A binder for this site on a bacterial UspA domain protein has to satisfy the backbone hydrogen-bonding groups of an exposed strand while covering the nonpolar side chains on either side, with charged residues close by.

Target: MKILVGYERSKEGKHVMDIAIKHAKAWDGKIFLATSLFGGVEMEKDELEKAEKILKEAKETLDAEGIECETHVLVRGLEPGEDLVSFAKEKEVDEIIIGVKSKSKVGKLLFGSNAQFVILNAPCPVMTVKKQ

Starting design, a 70-residue minibinder: SIDLKKYFPVNQILLIVYDPDDEDSKEEFEEFKEEVEEEIKEMKKEDPDFKYEGKEKKIPGFTYFVLEKQ

Folding the sequences together gives this model.
């Protein structure tokens, strides 16, 4: 069982991780912790290092729970939703877990464009977790 | 042990999770479910090939709101 977690640098990551842990234990799953950086010319030099540190800290939480985990910072010139879907296909994951936040009533979408892309295009079930 | 694959078919399904042992979690789930149902209506208007319906599914310890392909 392979679970892809689309990990964001937000404070809401705890809820996503709590659900990921419950599912990994229930399904004897391995977790891929991934964050997507667009990686354009304007990316600050420490942005990659910060993402790697955040994922490493999240991995330590999973290690303490006895869950097999890999971390991936994706810098492939793709939008985050496209990056997650592409990675899910490459690794043949069985589930994607992402956090979502209600958008303002302007635009009238509950999901951001990246989350919507993942939901509609993923090769597997997508678990959405409401961010606080 | 629960076989979660039996509850979630391989088709793309949007899942929302609620813990029935937490009353605050239930209220947040119902609010989020209403938001998702409104979004489903908007997605159907924009994409005539969008054939998903929202449905509650219960497994031991969890209640999910799932988009099932029609």

All structures and outcomes here are computed, not measured, with each effect coming from a comparison of predicted interfaces. Mutations are always in the binder, and each candidate is built on and judged against the reference, the best design so far.

Candidate 1 is E35A-containing in helix 2 and also changes strand 3: E35→A/E39→V/Y64→D. E35 bonds to target S102 and K130, E39 lies against target loop L109–F111, and Y64 hydrogen-bonds to target H23 and touches M127. Predicted binding is weaker. No reliable pose emerges, so the loss of these polar bonds is only a plausible cause.

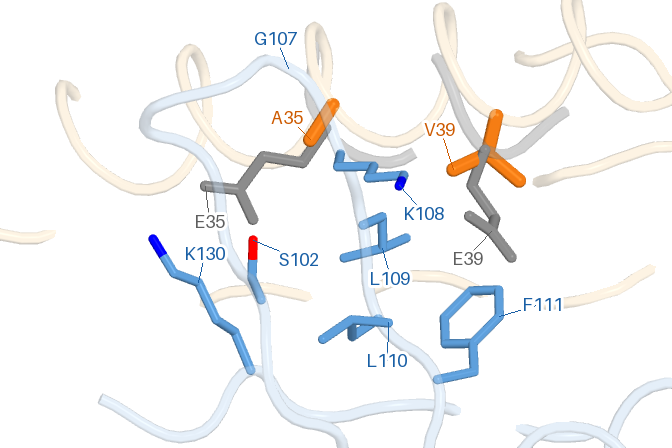
E39→V and E35→A near target S102, L109–F111 and K130, with old side chains gray, new ones orange and target residues blue. Throughout, dashed lines are the polar contacts of just the one model drawn; the description keeps to bonds found in a majority of the models.

In candidate 2, P9→E/E28→L/E39→Q, loop residue P9 has no lasting partner, E28 grazes target Q132, and E39 hydrogen-bonds to the target's L110 backbone. It ranks worse. Its placement is too uncertain to show why.

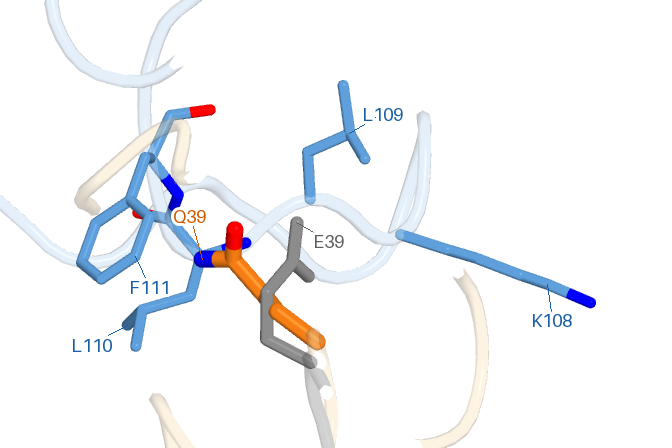
E39→Q, overlaid on the earlier pose, beside target K108–F111.

Candidate 3, L4→M/V36→F, alters a helix 1 contact with target W27 and a helix 2 contact with target L110. The pair is predicted to be neutral and is not kept. M4 reaches target M1 and E95 as well as W27, while F36 moves to target F111, apparently trading one nonpolar contact for another.

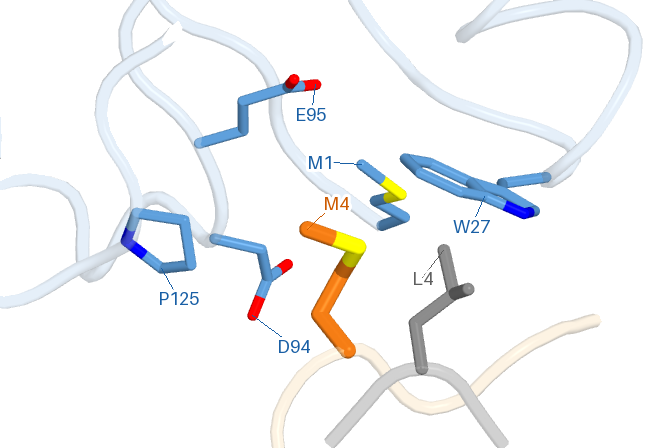
L4→M among target M1, W27 and E95, with the old binder overlaid on the new pose.

Candidate 4 is Q12→S/Y18→E. In strand 1, Q12 brushes target I119, A122 and C124, while loop residue Y18 has no stable contact. Predicted binding is much stronger, and this becomes the reference. S12 pairs backbone to backbone with target V126, and E18 hydrogen-bonds to target H15 and rests against I19. The binder shifts: V10, L14 and I16 gain target P123, P125 and I19 respectively, as L15 loses its bonding to target T128. A smaller residue at 12 may let the strand settle into a better register, though either mutation could be responsible.

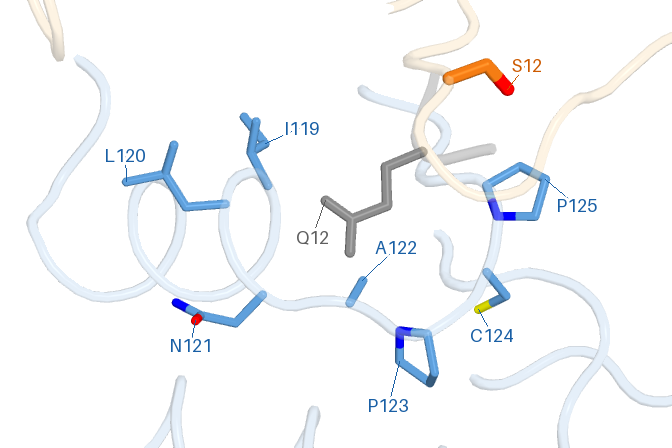
Q12→S beside target I119–P125.

V10→W/L15→D, candidate 5, changes a loop residue resting on target P123 and a strand 1 residue that skims target T128. It underperforms badly in silico and has no dependable pose. Aspartate favors strands poorly, and tryptophan may crowd the loop.

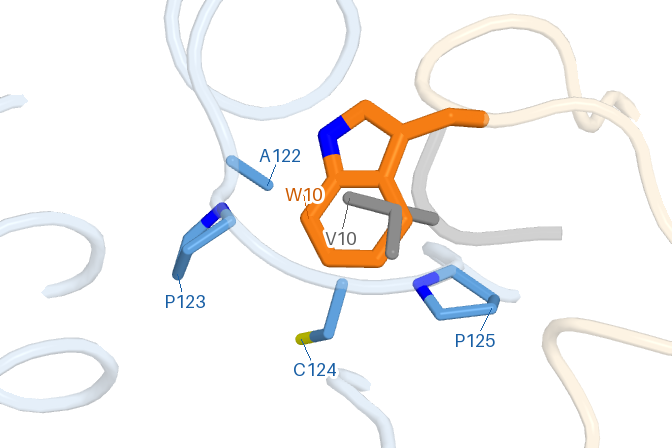
V10→W beside target A122–P125.

Candidate 6, Y52→F/Y64→F, removes the hydroxyls from Y52, in strand 2 at the fringe of target I119, and Y64, which bonds to target H23. Predicted affinity is much lower. The missing bond to H23 is a reasonable suspect, but the pose is uncertain and Y52 may matter too.

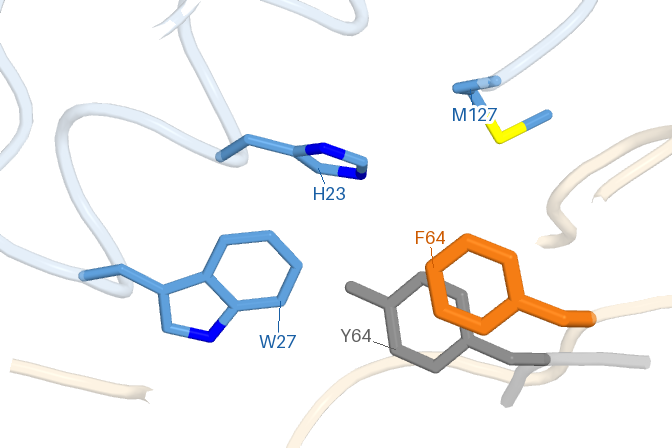
Y64→F with target H23, W27 and M127.

Candidate 7 carries E18→K/I59→L. E18 engages target H15 and I19, and I59 in strand 2 leans on target W27. It ranks far worse. K18 finds no steady partner, L59 only grazes W27, and the binder shifts, breaking the pairing of S12 with target V126. Charge reversal, altered branching or both may unseat the strand.

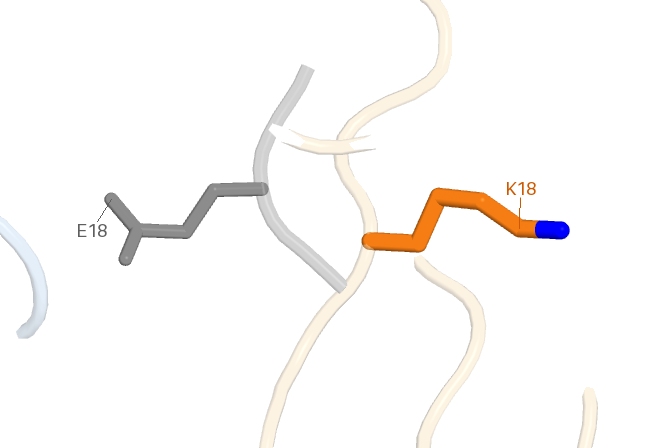
E18→K, with the old binder overlaid on the new pose.

In candidate 8, E18→H/E39→L replaces the glutamates that contact target H15 and I19, and target F111, respectively. The combination is predicted to be strongly deleterious. With no trustworthy pose, the contacts cannot say which acid is missed.

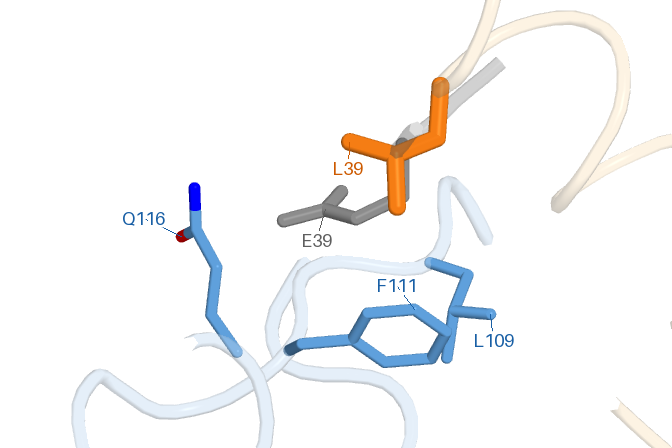
E39→L near target L109, F111 and Q116.

Candidate 9 is L15→A/I16→H/E18→K, along strand 1 and the following loop. L15 lightly touches target T128, I16 covers target I19 and M127, and E18 bonds to target H15. Predicted binding is much weaker. The pose is unresolved, though a polar histidine plausibly suits that nonpolar patch poorly.

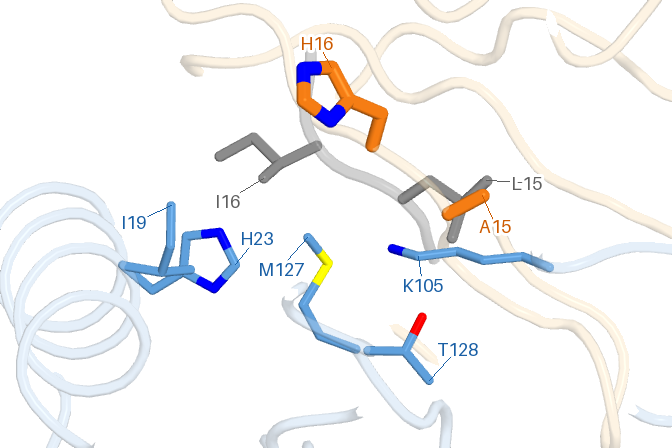
I16→H and L15→A near target I19, H23, M127 and T128.

Candidate 10, L15→A/E31→M, changes residues that merely graze target T128 and K103. It ranks far below the reference. A15 brushes target M127 and M31 has no stable partner. Elsewhere, E18 loses its bond to target H15 and V36 leaves target F111, although E35 gains a salt bridge to target K130. L15 may support the binder's own fold, since the direct contacts explain little.

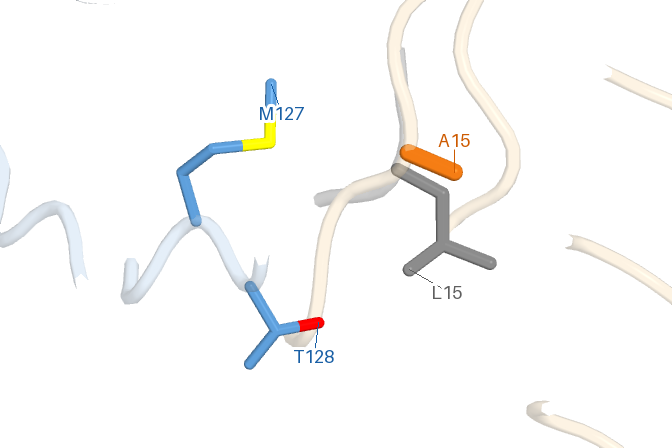
L15→A beside target M127 and T128.

V10→G/M43→K/Y64→F makes candidate 11. V10 touches target P123, M43 in helix 2 nestles among target F111, Q116 and L120, and Y64 bonds to target H23. Predicted affinity is far lower, with no convincing pose. Possible costs are a looser loop, a charge in a largely nonpolar patch and, again, the missing hydroxyl.

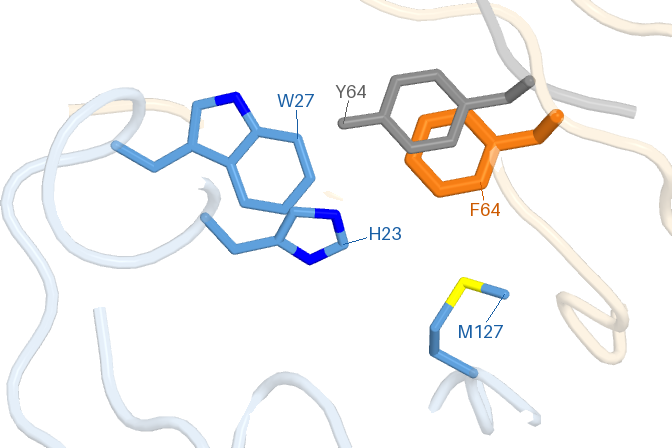
Y64→F beside target H23, W27 and M127.

Candidate 12 is I16→M/P60→K. I16 lies on target I19 and M127, while loop residue P60 makes no lasting contact. It outperforms the reference in silico and replaces it. M16 additionally reaches target K22, and K60 lies along target A26 and W27, hydrogen-bonding to the A26 backbone. Binder Y7 and Y64 also engage W27, and E18 gains a backbone hydrogen bond with K22. Long, flexible side chains probably fit this target helix better, though their contributions are not separated.

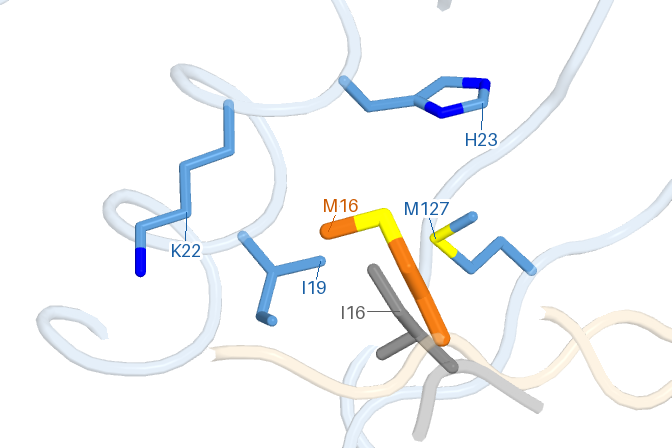
I16→M among target I19, K22, H23 and M127.

Candidate 13 combines V10→I/F32→L/E39→S. V10 meets target P123, F32 in helix 2 spans target V100, L109 and T128–K130, and E39 contacts target L110 and F111, bonding to the latter's backbone. Predicted binding is weaker. I10 keeps P123, but L32 retains only K130 and S39 only L110. The smaller side chains likely give up more than a new salt bridge from E31 to target K130 returns.

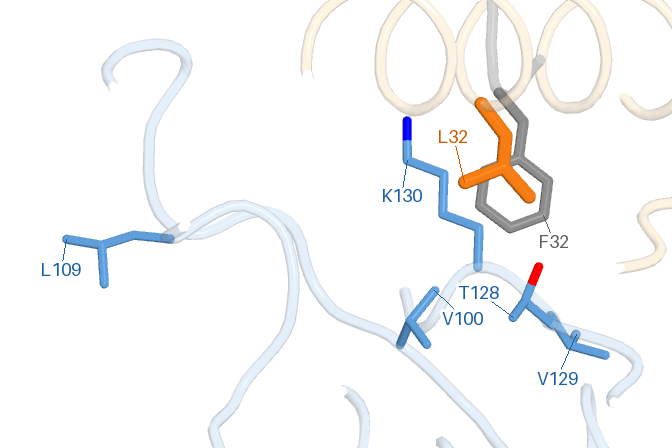
F32→L near target V100, L109 and T128–K130.

In candidate 14, M16→S/E35→M/V36→H, M16 starts against target I19, K22 and M127, E35 touches target L109 and pairs with K130, and V36 meets target F111. The set is predicted to be deleterious. S16 scarcely reaches its patch, and M35 contacts target S102 and L109 but cannot form the salt bridge. These losses seem to outweigh a new hydrogen bond from H36 to target T128.

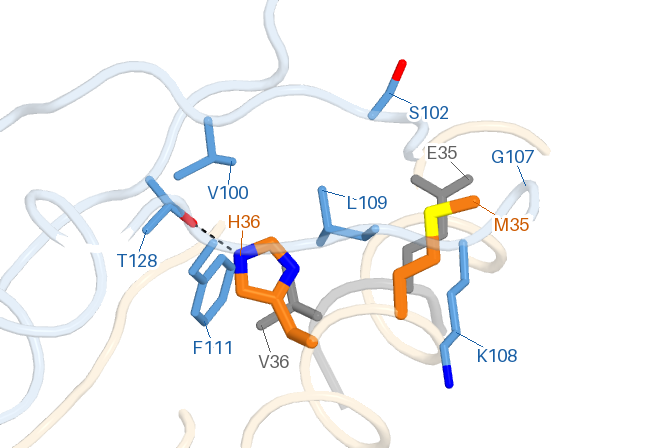
E35→M and V36→H near target S102, L109, F111 and T128.

Candidate 15 is V10→S/E53→K/I59→V. V10 rests on target P123, and in strand 2, E53 has no steady partner while I59 touches target W27. Predicted affinity is higher, and all three mutations pass into the reference. S10 skims target A122–P125, K53 stays free and V59 keeps W27. M16 gains target H23, while E39 loses its bond to the target's F111 backbone. These small changes do not clearly explain the gain.

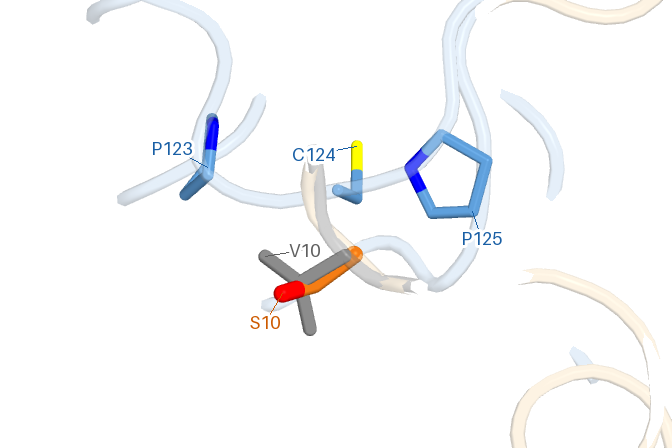
V10→S beside target P123, C124 and P125.

Candidate 16, D3→K/Y64→E, changes an unengaged helix 1 residue and the tyrosine that bonds to target H23 and W27 and covers M127. It ranks far worse and cannot be placed reliably. Glutamate probably cannot stand in for a hydroxyl-bearing ring, in keeping with the earlier variants at 64.

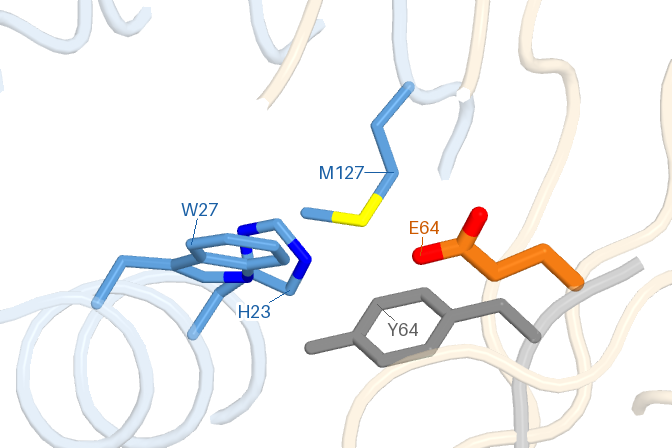
Y64→E with target H23, W27 and M127.

Candidate 17 carries D3→G/L14→F/D19→E. Neither aspartate has a stable contact, whereas L14 covers target P125 and M127 and pairs its backbone with V126 and T128. Predicted binding is much weaker. F14 keeps the pairing and adds target E95, G3 grazes target W27, and E19 stays free. Elsewhere, Y64 loses target M127, and E18 exchanges target I19 for a salt bridge with K22. The larger ring may displace its neighbors.

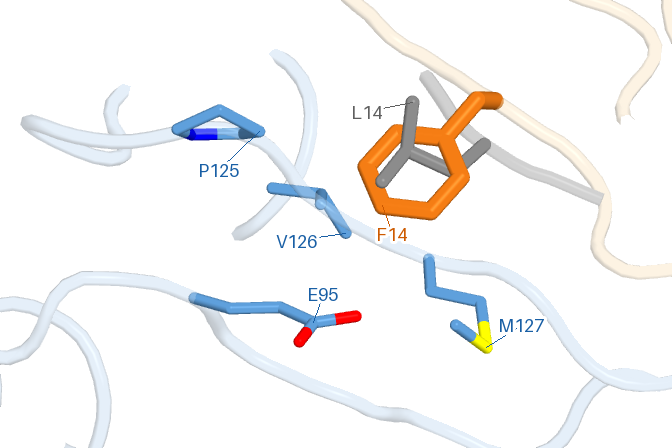
L14→F near target E95 and P125–M127.

The best design overall is candidate 15, carrying V10→S/Q12→S/I16→M/Y18→E/E53→K/I59→V/P60→K. It ranks far better than the start, and its predicted interface is confident.

Final design: SIDLKKYFPSNSILLMVEDPDDEDSKEEFEEFKEEVEEEIKEMKKEDPDFKYKGKEKKVKGFTYFVLEKQ

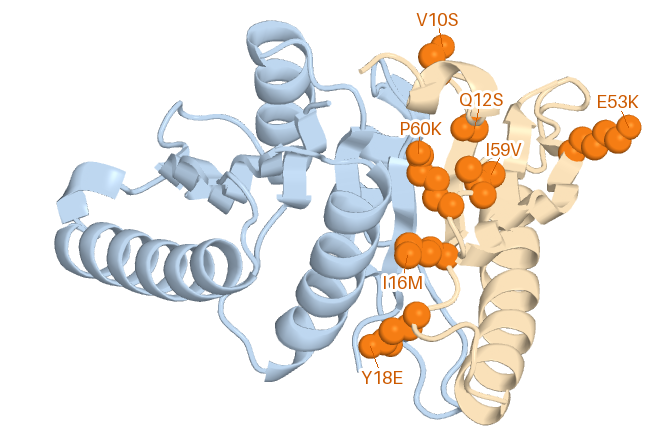
The final complex, with the target pale blue, the binder pale orange and side chains that differ from the start as orange spheres.

The predictions favor a binder strand whose backbone pairs with target V126 and T128, with a small serine at 12 and leucines at 14 and 15. Toward the target helix spanning I19 to W27, they favor a flexible nonpolar residue at 16, lysine at 60 and tyrosine at 64, with L4, Y7, F8 and V59 gathered around target W27. Glutamate is preferred at 18, although it ends up near the like-charged target D18.

On the other flank, the modelled interface rests on an aromatic F32 over target V100 and T128–K130, an acidic E35 facing target K130, and V36, E39 and M43 around target F111. The predictions disfavor polar residues at 16, extra bulk at 14, smaller residues at 15 or 32, and replacing E18, E39 or Y64. Because every mutation comes with others, these preferences are inferences from combinations.